# A nanobody against the helical face of dihydroneopterin aldolase

A glutamate juts from a helix of gammaproteobacterial 7,8-dihydroneopterin aldolase, an enzyme of folate biosynthesis. Around it, charged and hydrophobic side chains formed the site for a designed nanobody. The structures described here were computed, and every effect on binding came from calculation rather than experiment.

Target sequence: MDSILIEGLEVDTIIGVHEHERNNRQPVVIDLELSVDITAAAQSDNLGDTVSYGDIARAVTALVEESRYQLVETLAERIATMVLADFDVEGVRVKVAKPAAVPNARTVAVSIERSA

Starting nanobody: QVQLQESGGGLVQPGGSLRLSCAASGSVSSILLMGWYRQPPGKQREWVATIGSSGKTYYADSVKGRFAISRDNAKNTVYLQMNDLKPEDTAVYYCNARTDYDTSWGQGTQVTVSS

Modelled complex:
């Protein structure tokens, strides 16, 4: 199955269990891999023959920006559920990263995959 | 659970305007996002606009500058003001409400833009 990648969506949100995290926004980085068949769009060069990854990115940004979950696992699950329910994709892999969660790591992230 | 009731659809000429309403009831305090989607004839449902609990708004490229989403928190009602309507805007418009746990959908209201 072909895929469309949306990488590096940086969104400020409320995420985490600690008191300072409940009261202060922090950036998370979202990557999406959308399972879609791109054959028709590639052959026709017609915008109507592809999924609107711009709209998906904005809808995911809205969800993440307004969310206040404790766990990145929960946020990832809710993103996947929304994408599959709201857009015409066959599957989605969602990665949610908290870049500063561990001082000596480049990032800490959860990655999940869900299909329609 | 959240229940949603849309209204305000109808027949309008190109260039015209309509305002859709979506009244929410039930567990309304748990709503994070409300939004509008549409299903054109013979096509899949597509996202139109979203409004967050903060009041921030988000729009699909196809409707930016023509549609405006707004909310009246006292009435738990979300509106979609649709201006400069085009035949391509013909669709059943659905309201949704997204909570921490689930998404609720309305029954839909038909908007037809025809000469």
């Amino acid at each position: 199955m072909d895929s469309i990648l949306i990488e590096g969506l940086e969104v400020d949100t409320i995420i985490g269990v600690h008191e300072h995290e409940r009261n202060n926004r922090q950036p998370v980085v979202i990557d999406l891999e959308l399972s879609v068949d791109i054959t028709a769009a590639a052959q026709s060069d017609n915008l109507g023959d592809t999924v609107s990854y711009g709209d998906i990115a904005r809808a995911v940004t809205a969800l993440v920006e307004e969310s206040r979950y404790q766990l990145v696992e929960t946020l990832a699950e809710r993103i996947a559920t929304m994408v599959l329910a709201d857009f015409d994709v066959e599957g989605v892999r969602v990665k949610v990263a908290k870049p500063a969660a561990v001082p000596n790591a480049r990032t800490v992230a959860v990655s999940i995959e869900r299909s329609a | 659970q959240v229940q949603l009731q849309e209204s305000g659809g109808g027949l309008v000429q190109p260039g015209g305007s309509l305002r859709l309403s979506c009244a929410a009831s039930g567990s309304v305090s748990s709503i994070l996002l409300m939004g509008w989607y549409r299903q054109p004839p013979g096509k899949q449902r597509e996202w139109v606009a979203t409004i967050g609990s903060s009041g921030k708004t988000y729009y699909a490229d196809s409707v930016k500058g023509r549609f405006a989403i707004s909310r009246d928190n006292a009435k738990n009602t979300v509106y979609l003001q649709m201006n400069d309507l085009k035949p391509e805007d013909t669709a059943v418009y659905y309201c949704n409400a997204r909570t921490d746990y689930d998404t609720s959908w309305g029954q839909g209201t038909q908007v037809t833009v025809s000469s």

Numbering runs sequentially along each chain, without an antibody scheme. The glutamate, target Glu66, accepted hydrogen bonds from binder Ser53 and Ser54 in CDR2. Framework residues Tyr37 and Trp47 met target Asp86 and Phe87, respectively, while CDR3 reached target Tyr69, Arg78 and Met82. Each round edited the binder and compared it with the reference, the best design so far.

## The loops around target Glu66

In round 1, the L32F/G52S form was predicted to grip the target far less tightly. Binder Leu32 in CDR1 and Gly52 in CDR2 had only grazed target Glu66. Both replacements added bulk and may have crowded the loops, but the variant had no reliable pose to confirm this.

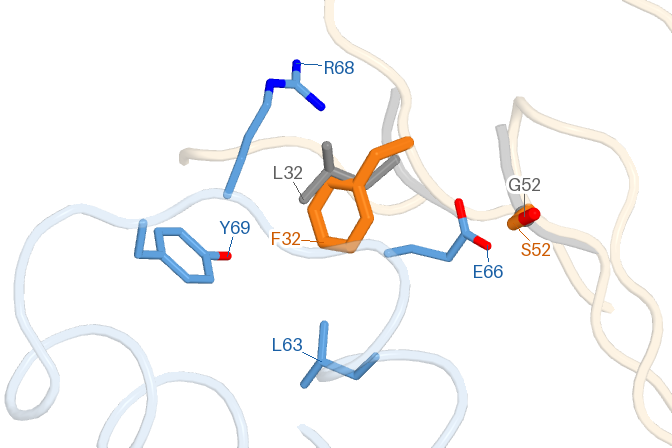
L32F/G52S overlaid on the reference pose near target Glu66 and Tyr69, with old side chains gray, new ones orange and target residues blue. Only one of the repeated predictions is pictured each time, with dashes for its possible hydrogen bonds; a bond that most other predictions lack is treated as absent in the text.

Round 2's L33A/D100S was expected to weaken binding greatly. Binder Leu33 in CDR1 had rested against target Ala62, Leu63 and Glu66, a surface that alanine would cover poorly. Asp100 in CDR3 had lain against target Tyr69, with its backbone hydrogen-bonded to Tyr69 and Arg78. Either edit could have been responsible.

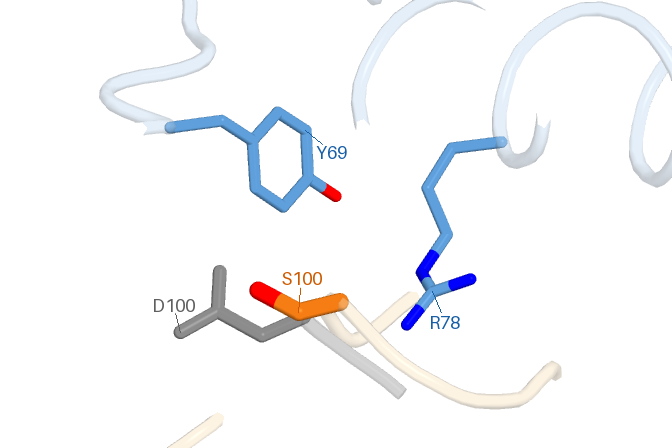
D100S overlaid on the reference pose beside target Tyr69 and Arg78.

Compared with the reference, the binder carrying K56R/R98K in round 3 showed a large predicted loss of affinity. Binder Lys56 in CDR2 had formed a salt bridge with target Glu65. Arg98 in CDR3 had paired with target Asp86 and leaned on Met82. Both charges were preserved, so side-chain shape may have mattered.

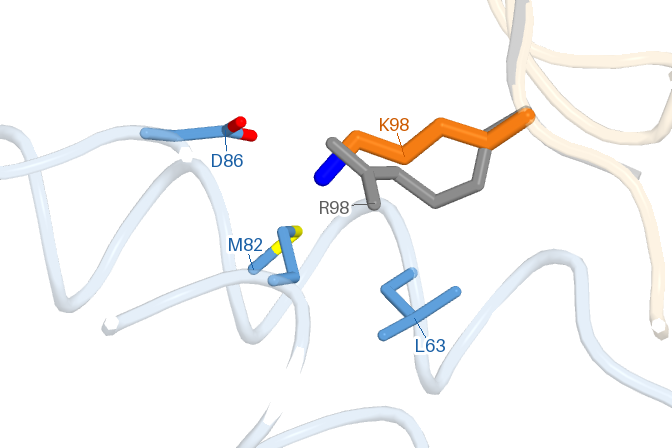
R98K overlaid on the reference pose near target Leu63, Met82 and Asp86.

The L32V/D100P form of round 4 held the target much less tightly in the model. Valine shortened a residue at the fringe of target Glu66 and Tyr69. Proline restricts the backbone and lacks an amide hydrogen, which could have disturbed binder Asp100's main-chain bonds.

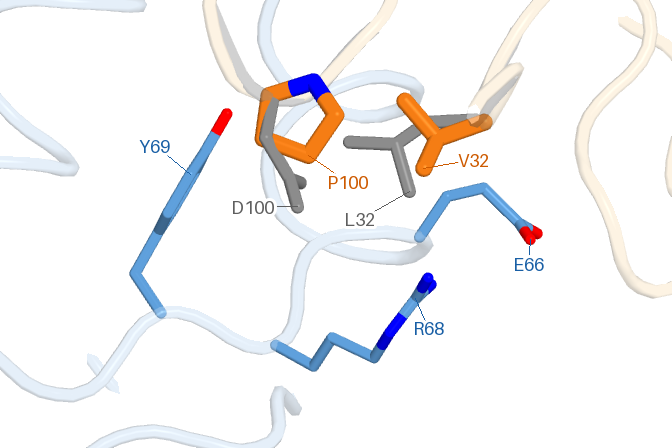
L32V/D100P overlaid on the reference pose near target Glu66, Arg68 and Tyr69.

In round 5, L32A/L33K was expected to weaken binding sharply, and no convincing complex emerged. The edits removed both CDR1 leucines. Although lysine might pair with target Glu66, its charge would probably suit Ala62 and Leu63 poorly.

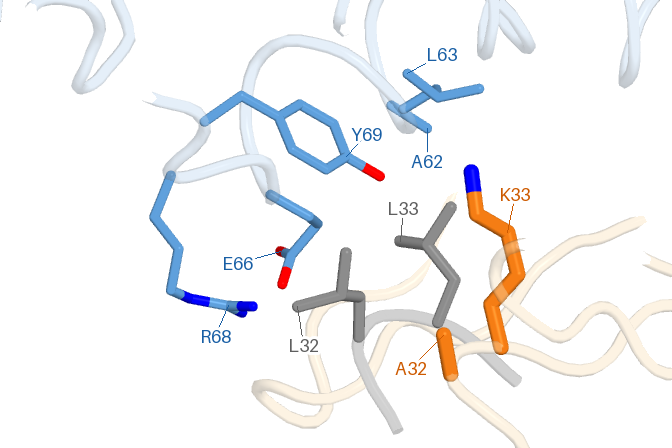
L32A/L33K with target Ala62, Leu63, Glu66 and Tyr69.

## CDR2 along the target helix

Round 6's S54T/Y58V brought a steep fall in predicted affinity. Binder Ser54 had bonded to target Glu66 through both backbone and side chain, while Tyr58 covered target Ala62 and hydrogen-bonded to Glu65. Threonine kept a hydroxyl but added a branch, and valine gave up the ring's broad surface.

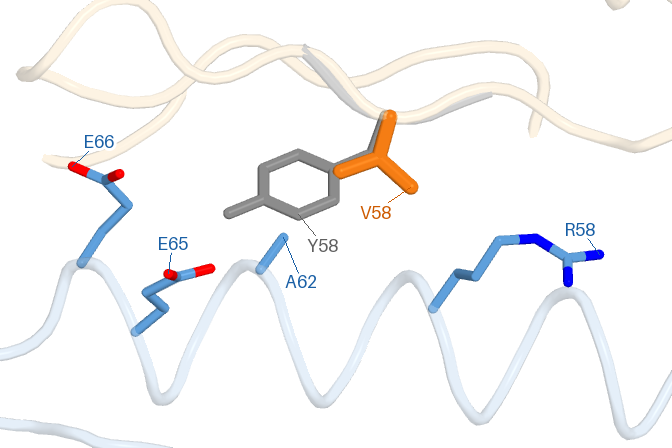
Y58V overlaid on the reference pose beside target Ala62, Glu65 and Glu66.

In round 7, the K56R/Y101M form was predicted to grip more tightly and became the reference. Binder Arg56 paired with target Glu66, where lysine had paired with Glu65, despite approaching the positive target Arg25. In CDR3, Tyr101 had brushed target Arg78, whereas methionine made no lasting contact. Neither edit could be credited alone, but the tolerance of Arg56 cast suspicion on R98K in round 3.

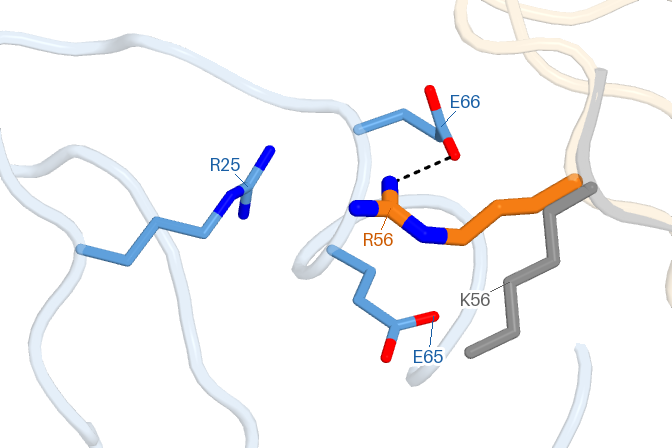
K56R with target Arg25, Glu65 and Glu66.

S54G/Y58L, in round 8, was expected to weaken binding greatly. In the new reference, binder Tyr58 hydrogen-bonded to both target Glu65 and Glu66. Leucine lacked its flat ring over Ala62, while glycine removed the Ser54 hydroxyl that bonded to Glu66 and may have loosened the loop.

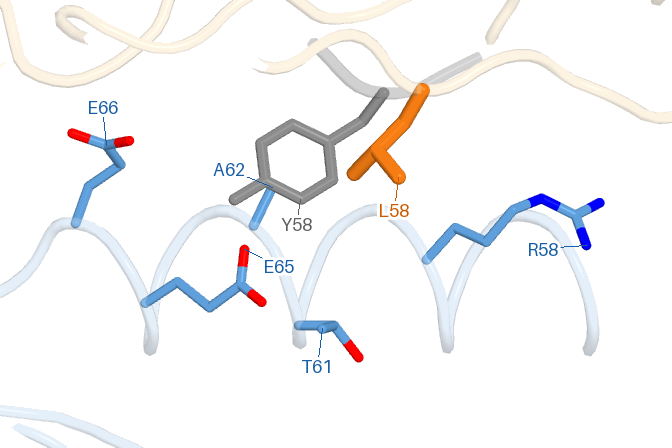
Y58L with target Thr61, Ala62, Glu65 and Glu66.

## CDR3 and the neighbouring loops

The binder carrying R98V/D100P in round 9 showed a large loss of computed affinity. Valine could not replace Arg98's salt bridge to target Asp86 and offered no polar partner in exchange. Proline may also have distorted the backbone bond from binder position 100 to target Arg78.

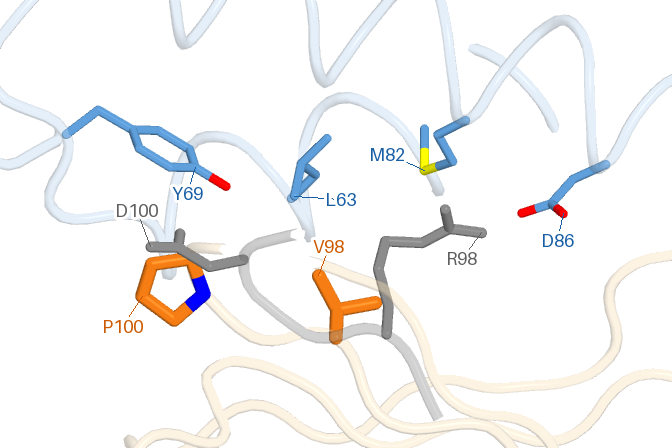
R98V/D100P with target Leu63, Tyr69, Met82 and Asp86.

The R56Q/Y58W form of round 10 was modelled as gripping far less tightly. Glutamine removed the repulsion near target Arg25, but also the salt bridge to Glu66. Tryptophan remained aromatic, yet its larger ring system may have fitted poorly over target Ala62.

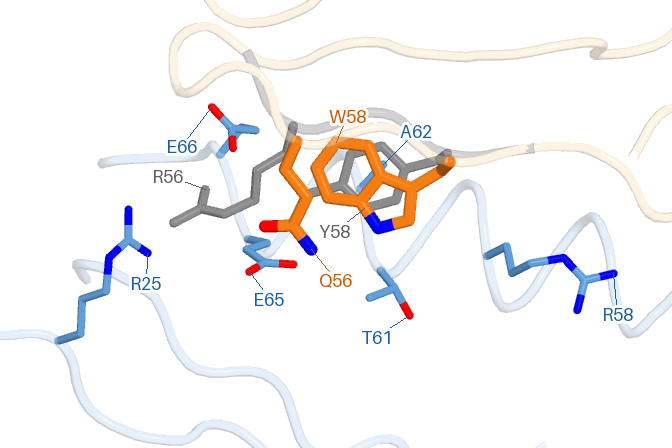
R56Q/Y58W with target Arg25, Ala62, Glu65 and Glu66.

In round 11, L32F/D100Q was expected to weaken binding severely. Binder Leu32 now nestled against target Glu66 and Ser67, where a rigid ring might not fit. Binder Asp100 bonded to target Arg78 through its backbone, so any cost of glutamine may have been indirect, through loop shape or lost charge.

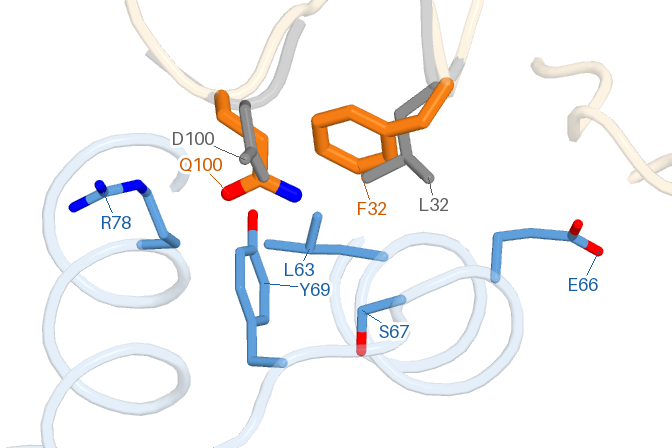
L32F/D100Q overlaid on the reference pose near target Glu66, Ser67, Tyr69 and Arg78.

Round 12's L32I/G52D gave a large drop in predicted affinity. Isoleucine moved the side-chain branch nearer the backbone, possibly spoiling the fit against target Glu66 and Ser67. Aspartate introduced bulk and charge where the binder's glycine had left room beside Glu66.

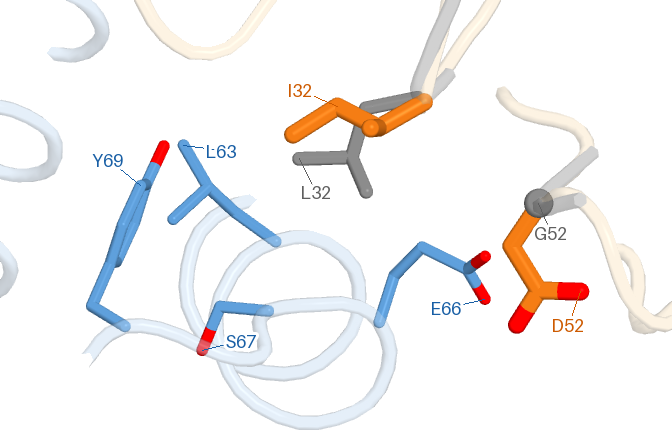
L32I/G52D with target Leu63, Glu66, Ser67 and Tyr69.

In round 13, the Y58L/N96L form was predicted to hold the target much more loosely. Leucine again replaced the ring over target Ala62. Binder Asn96 in CDR3 had only skimmed target Asp86, but a hydrocarbon would be a poor neighbour for that carboxylate.

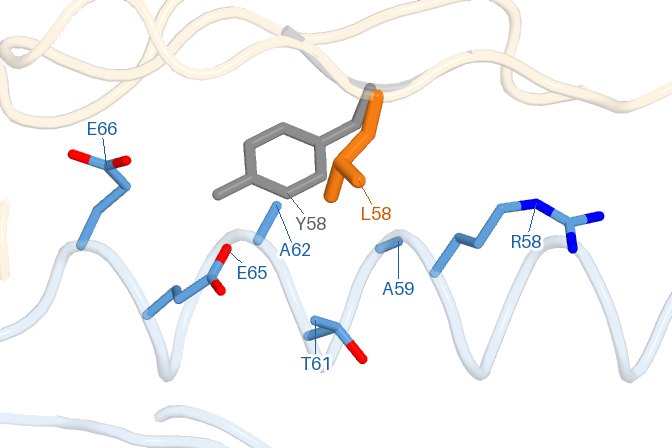
Y58L overlaid on the reference pose near target Thr61, Ala62, Glu65 and Glu66.

G52V/D100Q, in round 14, was expected to weaken binding greatly. Like serine and aspartate before it, valine may have been too large for binder position 52, beside target Glu66. Glutamine again replaced the residue whose backbone held target Arg78, leaving the cause unresolved.

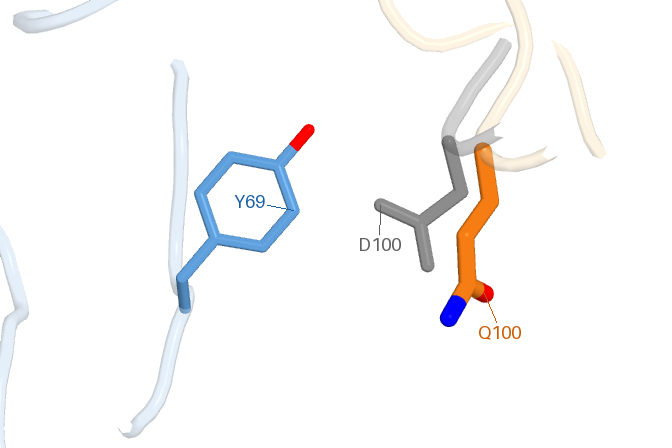
D100Q overlaid on the reference pose beside target Tyr69.

## The surface between target Leu63 and Asp86

Relative to the reference, L33Y/N96Y in round 15 showed a large predicted loss of affinity. Binder Leu33 had fitted against target Leu63 and Glu66, and Asn96 lay at the edge of Asp86. Two bulky rings may have held the surfaces apart, although no dependable pose was obtained.

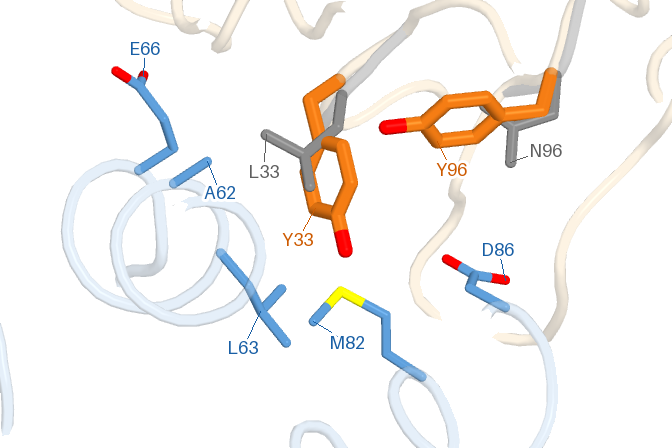
L33Y/N96Y overlaid on the reference pose near target Leu63, Glu66, Met82 and Asp86.

In round 16, the Y58F/R98D form was predicted to grip more tightly and became the reference. Binder Phe58 still covered target Ala62 but lost the hydrogen bonds to Glu65 and Glu66, suggesting that the ring mattered more than the hydroxyl. Binder Asp98 kept contact with target Met82 and formed a salt bridge with Arg78, while now sitting near the like-charged Asp86.

The changes spread further. Binder Asn96 gained a hydrogen bond to target Asp86, and the backbones of Thr99 and Asp102 bonded to target Arg78. Binder Arg56 moved away from target Glu66 and Arg25, and Trp47 lost contact with target Ala59. The network around Arg78 plausibly outweighed the losses, though neither edit was tested alone.

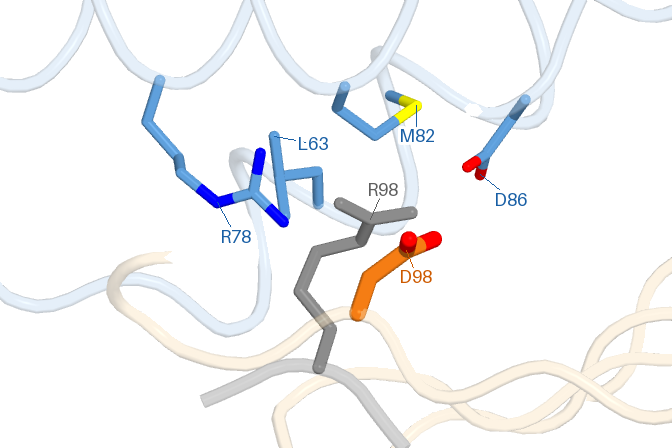
R98D with target Leu63, Arg78, Met82 and Asp86.

Round 17's D98T/D102E was expected to weaken binding sharply. Threonine could not maintain the new salt bridge to target Arg78. Glutamate kept the charge at binder position 102, but its extra length might have shifted the backbone that bonded to the same arginine.

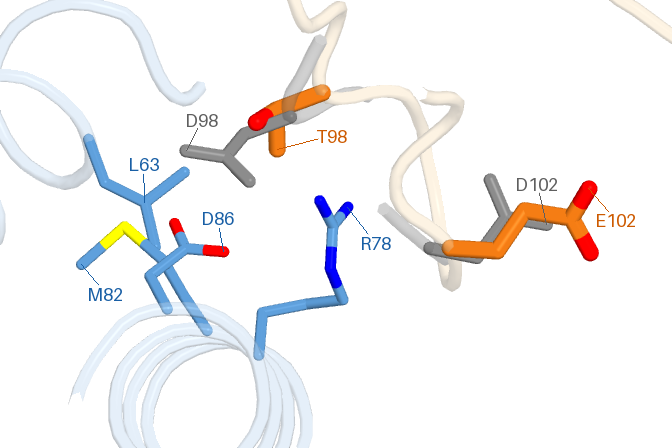
D98T/D102E with target Leu63, Arg78, Met82 and Asp86.

In round 18, the binder carrying L33I/S53D showed a gain in predicted affinity and became the reference. Binder Ile33 kept leucine's contacts with target Ala62 and Leu63 and also reached Glu66. Asp53 exchanged serine's hydrogen bond to Glu66 for a nearby like charge, which does not explain a gain. Closer packing may have compensated, but the edits were not separated.

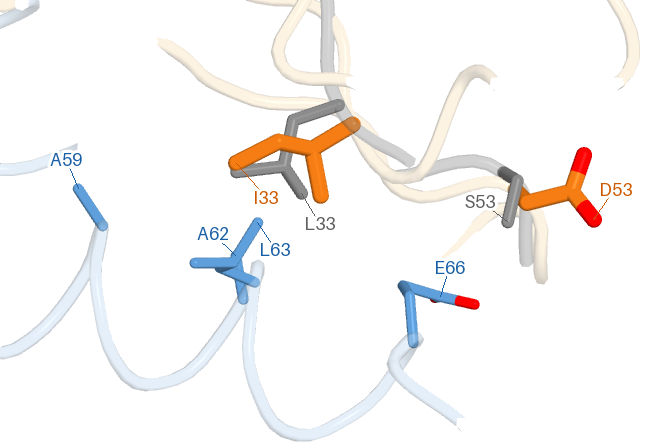
L33I/S53D with target Ala59, Ala62, Leu63 and Glu66.

## The assembled interface

The best design came from round 18 and carried L33I/S53D/K56R/Y58F/R98D/Y101M. It had a confidently modelled interface and was predicted to bind far better than the starting nanobody.

Final nanobody: QVQLQESGGGLVQPGGSLRLSCAASGSVSSILIMGWYRQPPGKQREWVATIGDSGRTFYADSVKGRFAISRDNAKNTVYLQMNDLKPEDTAVYYCNADTDMDTSWGQGTQVTVSS

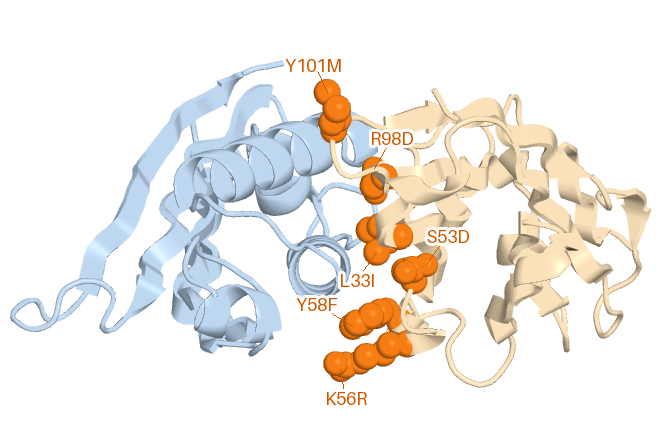
The final complex, with the target pale blue, the binder pale orange and side chains that differ from the start as orange spheres.

Because all edits came in pairs, the preferences at single positions remain inferences. Along the target helix, the predictions favored leucine or isoleucine at binder position 33 against Ala62 and Leu63, and phenylalanine or tyrosine at 58 over Ala62. The target's glutamates were served by binder Ser54, bonded to Glu66, and a positive residue at 56, which ended up paired with Glu65.

Around target Arg78, the predictions favored aspartate at binder position 98, supported by CDR3 backbone hydrogen bonds, with Asp100 against target Tyr69. Target Asp86 took hydrogen bonds from binder Tyr37, Arg45 and Asn96. Elsewhere in the unedited framework, Trp47 covered target Phe87 and Asp61 paired with target Arg58.

The predictions argued against replacing binder Leu32, Gly52, Ser54, Asn96 or Asp100. They also disfavored alanine, lysine or tyrosine at 33, aliphatic residues or tryptophan at 58, and lysine, valine or threonine at 98. Overall, they favored closely fitted hydrophobic side chains on the helix, flanked by polar partners for the target's charges.